Interviewer: How does an antibody grip a site where hydrophobic side chains lie among charges and amides, across helices and loops? Our target is a restriction endonuclease domain-containing protein from Saprospirales.

Target: MIAEIEMGHLATIRHQRAIKNIVFGLERLFQNGQIQLEPLPETDIDPGNSESKCPDVILQDNQKSTVPVIIEIATNRGAKTDFSKMRRLIDDTEYGIVEGFVLNFETGAWLKYSKELGIVEENPAWSDVLGLNLSEFIS

Starting antibody Fv: VH: EVKLQESGPSLVKPSQTLSLTCSVTGDSVKKRSWSWIRQFPGNRLEYMGFVNYNGNTRYNPSLKSRISITRDTSKNQYYLDLNSVTTEDTAVYYCANGQDYYWGQGTTVTVSS VL: DIELTQSPATLSVTPGNSVSISCRASQSLGFGGGLNFLFWYQQKSHESPRLLIKYASKSVSGIPSRFSGSGSGTDFTLSINSVETEDLAVYFCQQELNPPFTFGGGTKLEIK

A model of the two together, with the target as the first chain:
């Protein structure tokens, strides 16, 4: 019981720490004008929809009111499922999402889907929209 | 392989505009952020500014209105213009990719009458 | 502007020994999440600078593992374990927390 509670708590902390580190790293770049999209944690991209669409991190285009990039943080068990849901979100909706990423926080592996290119296997932490490698923010 | 190559005059007279070109191969100027950095005699490095993938710029305030960084995505090149140069602008000028930290070989520019 | 002060200005070392180079910032380079916006470069004679370490301590692909970085806040260190003769160079720190992204004055490493 106690060991199981502690392991679940540590996984929650690791998940939240990944979100924090990505958001803070990107926020500094945003403030300096090195990127034009605002990083936001855990934001509902379709308020008023009964099925919440709340990616772990979004990159908001404040001028166009679109969400060009989304990032999900997943367990090893959940990563493929989250990636499949993300691909459908990108292809089947009009939120303006161009790139999606899933970080497996247990293995450090990345999955990338591009609306234009489909599944991207080479350098899957590289964002063409942002012009940077997202893995640099993970410790 | 990403390569950056600086080109332009090696000698510029005081009060003129220093104009340099960075030619990029192996990557797209449109997709990345690109910088100009210079190195004075005595090894001191100065970050001059960048142009990002949307064409927006950020400049070192010490260079104020003297500096302009532009790009031509059809030629895969970006440029430095530095107005009203003095002998204190004598340096090796580097172009660089800000995200991958690749640098060109540098070009020496001497400002002298 | 954030000032970076490197020390020492010159180091002389016998191959196989280890060295440390200090970079001190005029204000903290940390931001929110513990990420420090400090970078280390190596510049050999007649070459352009080469990135060694990013974000104070993160490794760069293709750089020998004998190069490592540490520190946080205002105090940072580049360590070179078991120096080799090809490590003869000038070493610079750079901050990317606030524009303009200033450099330290450099540290010249000489091989005995």
């Amino acid at each position: 019981m106690i060991a199981e509670i502690e392991m679940g708590h540590l996984a929650t902390i690791r998940h939240q720490r990944a979100i924090k580190n990505i958001v803070f790293g990107l926020e500094r770049l945003f403030q300096n004008g090195q990127i034009q999209l605002e990083p936001l944690p855990e934001t509902d991209i379709d308020p008023g929809n009964s099925e919440s669409k709340c990616p772990d991190v979004i990159l908001q285009d404040n001028q166009k009111s679109t969400v060009p990039v989304i990032i999900e943080i997943a367990t090893n068990r959940g990563a493929k499922t989250d990636f499949s849901k993300m691909r459908r979100l990108i292809d089947d909706t009009e939120y303006g999402i161009v790139e999606g990423f899933v970080l497996n926080f247990e293995t450090g592996a990345w999955l990338k889907y591009s609306k234009e290119l489909g599944i991207v296997e080479e350098n899957p932490a590289w964002s063409d929209v942002l012009g940077l490698n997202l893995s640099e923010f993970i410790s | 392989e990403v390569k950056l190559q600086e080109s332009g005059p090696s000698l510029v007279k005081p009060s003129q505009t220093l104009s340099l070109t960075c030619s990029v191969t192996g990557d797209s100027v449109k997709k990345r952020s690109w910088s100009w950095i210079r190195q004075f005699p005595g090894n001191r490095l100065e970050y001059m500014g960048f142009v990002n993938y949307n064409g927006n710029t950020r400049y070192n305030p010490s260079l104020k209105s003297r500096i302009s960084i532009t790009r031509d995505t059809s030629k895969n090149q970006y440029y430095l213009d530095l107005n009203s140069v003095t002998t204190e602008d004598t340096a090796v000028y580097y172009c660089a990719n800000g995200q991958d930290y690749y640098w060109g070989q540098g070009t020496t520019v001497t400002v002298s009458s | 502007d954030i000032e970076l002060t490197q020390s020492p200005a010159t180091l002389s070392v016998t191959p196989g020994n280890s060295v440390s180079i200090s970079c001190r910032a005029s204000q903290s380079l940390g931001f929110g999440g513990g990420l420090n916006f400090l970078f280390w470069y190596q510049q050999k004679s007649h070459e352009s600078p080469r990135l060694l370490i990013k974000y104070a301590s993160k490794s760069v692909s293709g750089i020998p593992s004998r190069f490592s970085g540490s520190g946080s806040g205002t105090d940072f260190t580049l360590s070179i374990n078991s120096v080799e003769t090809e490590d003869l160079a000038v070493y610079f720190c750079q901050q990317e927390l606030n524009p303009p992204f200033t450099f330290g004055g450099g540290t010249k490493l000489e091989i005995k």

Designer: It has to cover the nonpolar patches while satisfying the polar groups. Every structure and binding outcome here is computed, not measured. Numbering is sequential along each chain; H: and L: mark the antibody's heavy and light chains, and target residues have no prefix.

Interviewer: What does L:F31->R do in CDR-L1?

Designer: It is predicted to diminish binding sharply. The phenylalanine rests against F24 and R28, whereas the arginine variant has no reliable bound arrangement. Losing the ring and bringing positive charge near R28 may both hurt.

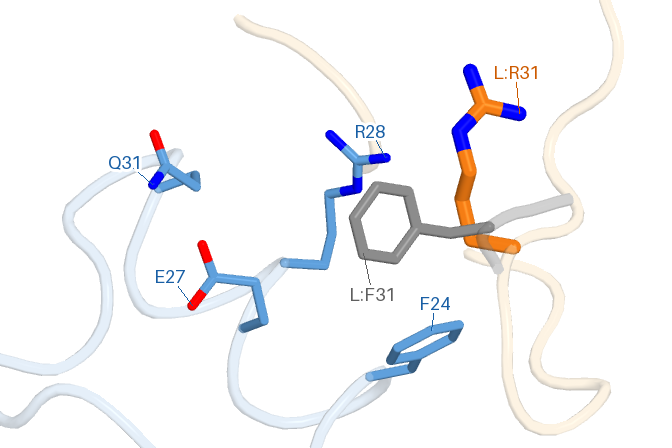
L:F31->R near target F24, E27, R28 and Q31, with the old side chain gray, the new one orange and the target's residues blue. Each close-up shows one of several predicted models, with close polar atoms joined by dashes; only those that persist from model to model count as bonds in the text.

Interviewer: And L:E96->Q, in CDR-L3?

Designer: Computed binding goes up, and this becomes the parent sequence. Glutamate grazes N32 and Q34, glutamine only N32. Elsewhere, H:G98 gains a backbone hydrogen bond to Q34 and H:Y101 contacts and hydrogen-bonds to E136, while H:D100 leaves W126. Removing the charge may help the neighboring loop settle.

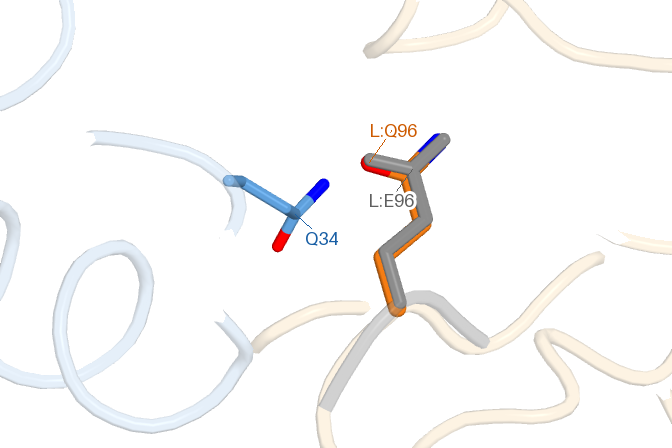
L:E96->Q beside target Q34.

Interviewer: How does L:K58->Y fare in CDR-L2?

Designer: The calculation disfavors it. Lysine touches E136 and hydrogen-bonds to the I138 backbone. Tyrosine lies against F137, I138 and S139, and L:Y55 also reaches F137, but this apparently cannot replace the lost bond and charge.

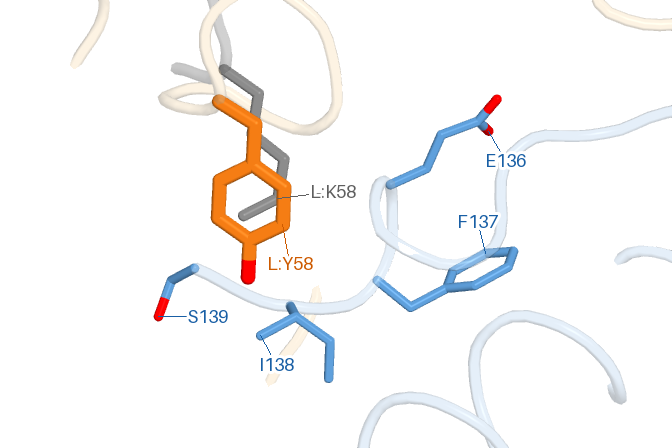
L:K58->Y with target E136, F137, I138 and S139.

Interviewer: What about L:F31->Y?

Designer: Predicted binding is essentially unchanged, so phenylalanine stays. Tyrosine keeps the contacts with F24 and R28, though not E27. Given the arginine result, the ring seems to be what matters.

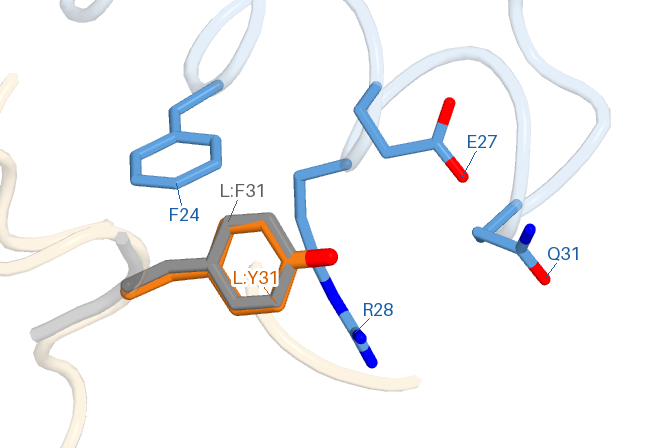
L:F31->Y near target F24, E27, R28 and Q31.

Interviewer: In CDR-H3, what comes of H:Q99->L?

Designer: This substitution is expected to enhance affinity and joins the parent sequence. Glutamine only brushes L29, G131 and L132; leucine nestles against L29, Q34 and L132. A nonpolar side chain plausibly suits those target leucines better, even though H:Y101 loses its packing with E136.

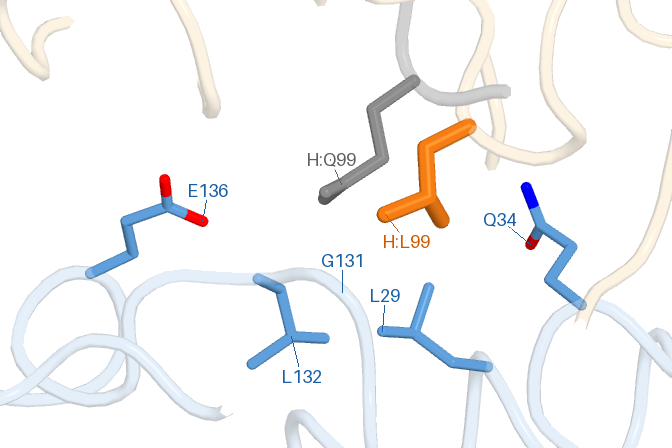
H:Q99->L among target L29, Q34, G131, L132 and E136.

Interviewer: Further along that loop, H:Y102->F?

Designer: The calculation is indifferent, and tyrosine remains. Neither ring makes lasting contact with the target, so the hydroxyl appears dispensable.

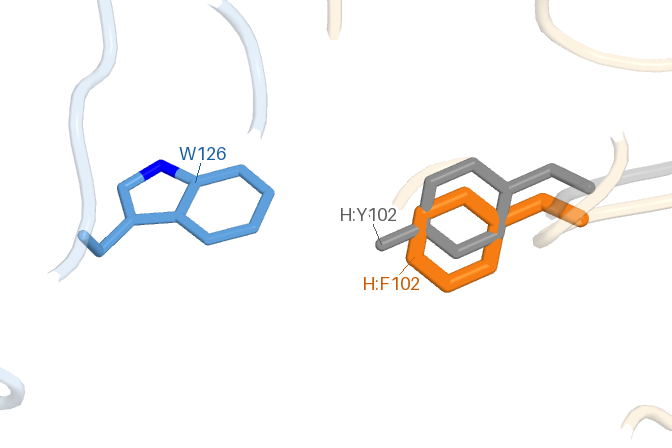
H:Y102->F with target W126.

Interviewer: And H:G98->S?

Designer: Computed binding holds level, so glycine stays. Both residues hydrogen-bond to Q34 through their backbone, and serine's added side-chain contact there brings no evident benefit.

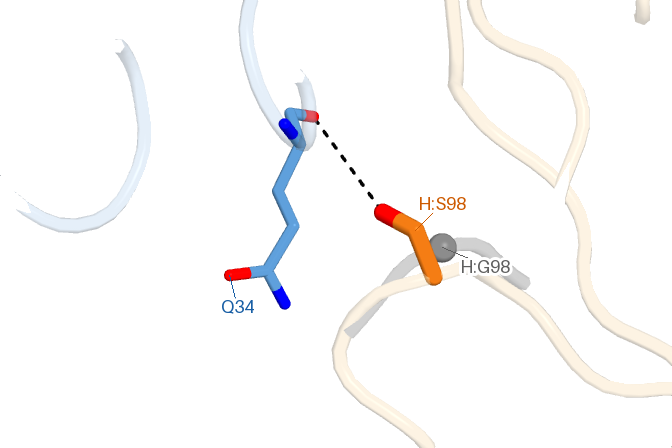
H:G98->S beside target Q34.

Interviewer: What happens in the trial combining L:L35->Y and L:L97->A?

Designer: Together they are expected to reduce affinity greatly. L:L35 touches F137; tyrosine also reaches N21 and G25 and hydrogen-bonds to the N21 and F137 backbones. Alanine keeps L:L97's backbone bond to R28 but loses the one to N32, along with the packing against R28. That loss or crowding by tyrosine could be responsible; the trial cannot separate them.

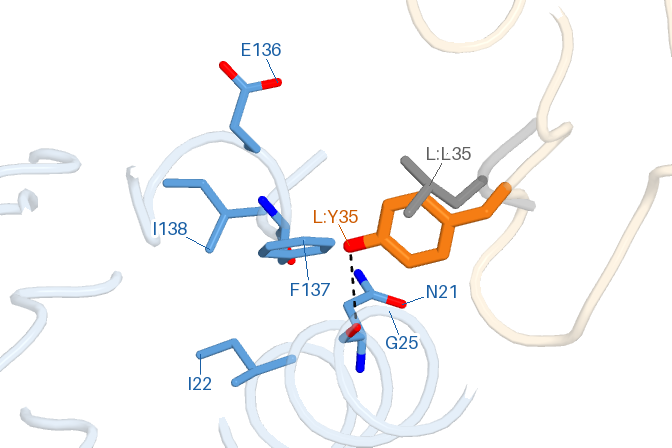
L:L35->Y with target N21, I22, G25, E136, F137 and I138.

Interviewer: How about H:L99->F with L:L97->Y?

Designer: Predicted affinity hardly moves, and both leucines stay. Each ring preserves its predecessor's contacts: L29, Q34 and L132 for the first, R28 and N32 for the second. Elsewhere, new contacts with Q36 and E136 accompany lost ones with V129, I35 and Q34. The extra bulk seems tolerated as a pair.

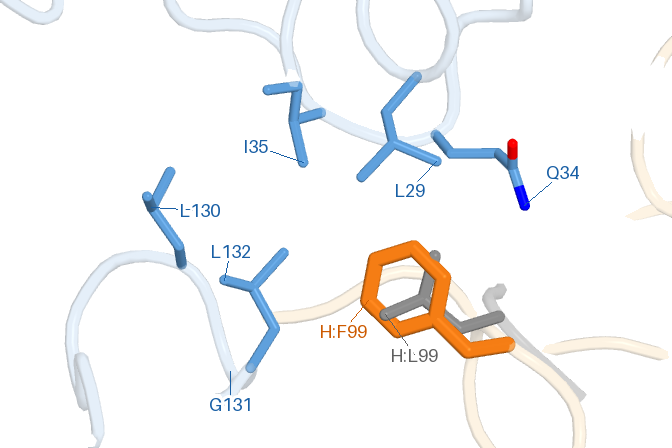
H:L99->F among target L29, Q34, I35, L130, G131 and L132.

Interviewer: What does a methyl group do, in L:G32->A?

Designer: Computed binding goes down. Alanine meets F24 more fully than glycine does, so the contacts don't explain it. Perhaps CDR-L1 needs glycine's backbone freedom.

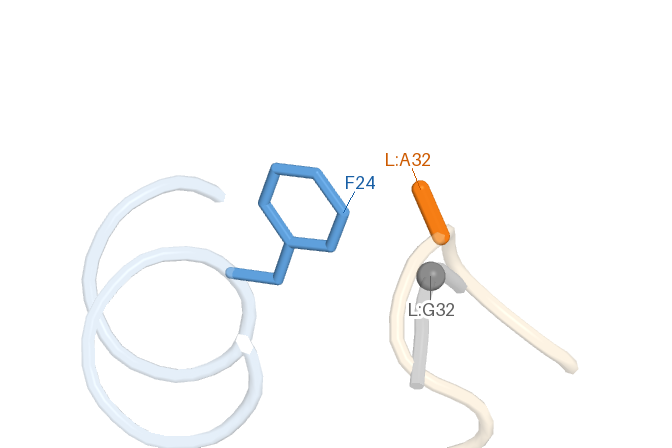
L:G32->A beside target F24.

Interviewer: And L:K58->R?

Designer: It is predicted to diminish binding. Arginine hydrogen-bonds to the E136 backbone and touches S139, giving up lysine's bond to I138. Tyrosine loses that bond too, suggesting that lysine's geometry matters beyond its charge.

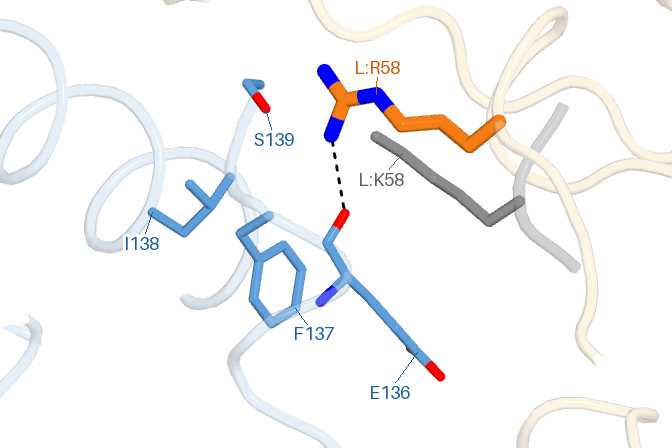
L:K58->R with target E136, F137, I138 and S139.

Interviewer: What follows from L:P99->H in CDR-L3?

Designer: There is no appreciable change in computed binding, and proline is retained. Histidine keeps the N32 contact and adds a hydrogen bond to its backbone, while H:S33 gains one to G33. Such bonds may merely replace bonds to water.

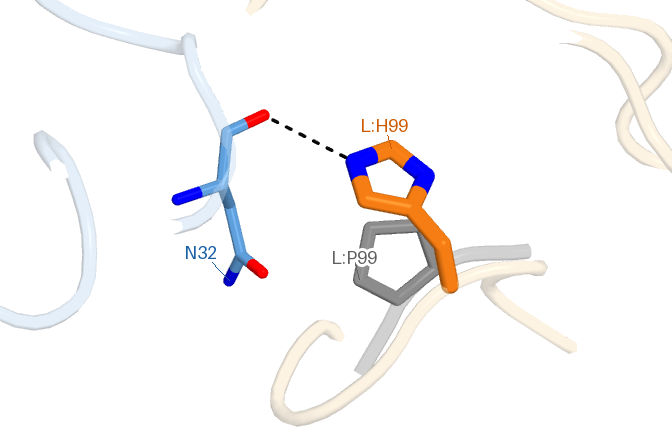
L:P99->H beside target N32.

Interviewer: How do H:N54->T and L:F37->H fare together?

Designer: The pair is disfavored by the calculation. In CDR-H2, a faint contact with Q63 gives way to a faint one with Q36. Histidine lies against R28 as phenylalanine does. A smaller, more polar ring may suit arginine less well, but neither substitution can be blamed individually.

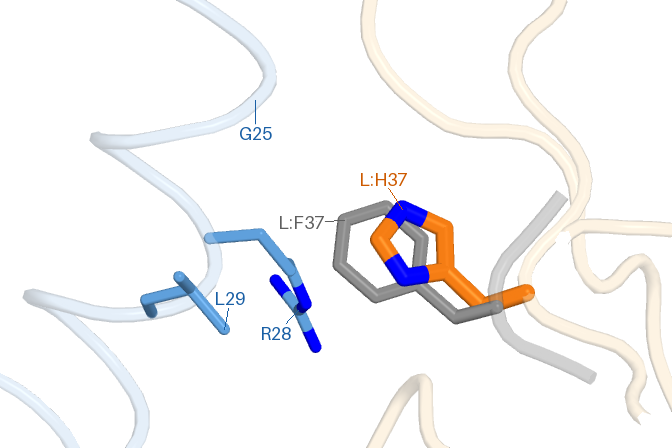
L:F37->H near target G25, R28 and L29.

Interviewer: And H:D100->F with L:N98->S?

Designer: This combination is predicted to boost binding and is carried forward. Aspartate has no stable target contact, and phenylalanine only skims Q34. Serine preserves asparagine's hydrogen bond to R28, and H:S33 gains one to the G33 backbone. Shedding an unpaired charge might help, but the credit cannot be divided.

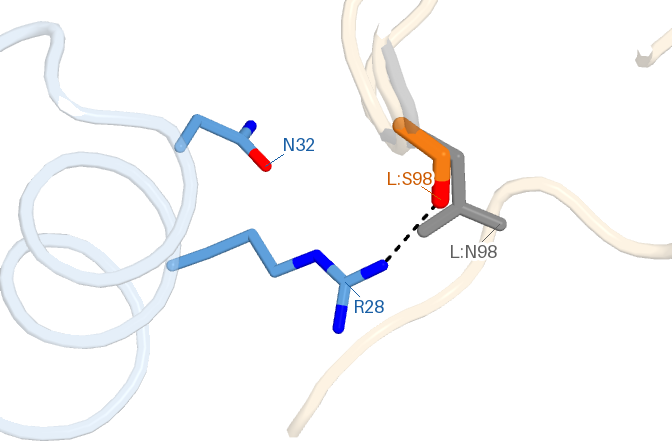
L:N98->S with target R28 and N32.

Interviewer: Which design comes out best overall?

Designer: The one carrying L:E96->Q, H:Q99->L, H:D100->F and L:N98->S. It is strongly favored by the calculation over the start, with a confidently modelled interface.

Final design: VH: EVKLQESGPSLVKPSQTLSLTCSVTGDSVKKRSWSWIRQFPGNRLEYMGFVNYNGNTRYNPSLKSRISITRDTSKNQYYLDLNSVTTEDTAVYYCANGLFYYWGQGTTVTVSS VL: DIELTQSPATLSVTPGNSVSISCRASQSLGFGGGLNFLFWYQQKSHESPRLLIKYASKSVSGIPSRFSGSGSGTDFTLSINSVETEDLAVYFCQQQLSPPFTFGGGTKLEIK

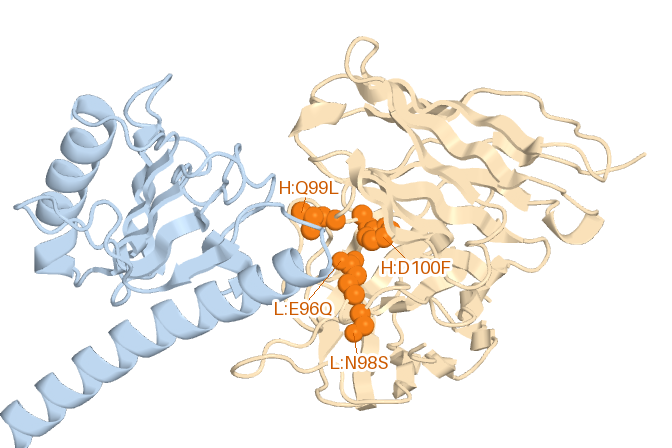
The final complex, target pale blue and binder pale orange, with side chains that differ from the start as orange spheres.

Interviewer: So what does this target want from a binder?

Designer: The predictions favor an aromatic ring at L:31 against F24 and R28, and a hydrophobic side chain at H:99 against L29 and L132. L:F37 and L:L97 also cover R28, and L:L35 covers F137, though these positions are only varied in pairs.

On the polar side, they favor neutral glutamine at L:96, which finally hydrogen-bonds to N32 and Q34, and lysine at L:58 for the I138 backbone. The modelled interface also ties R28 to L:S98, and E136 to H:Y101 and, through a salt bridge, to framework L:K54.

The predictions argue against arginine at L:31, tyrosine or arginine at L:58, alanine at L:32, and the pairings L:L35->Y with L:L97->A and H:N54->T with L:F37->H. Added contacts alone are a poor guide to computed binding here.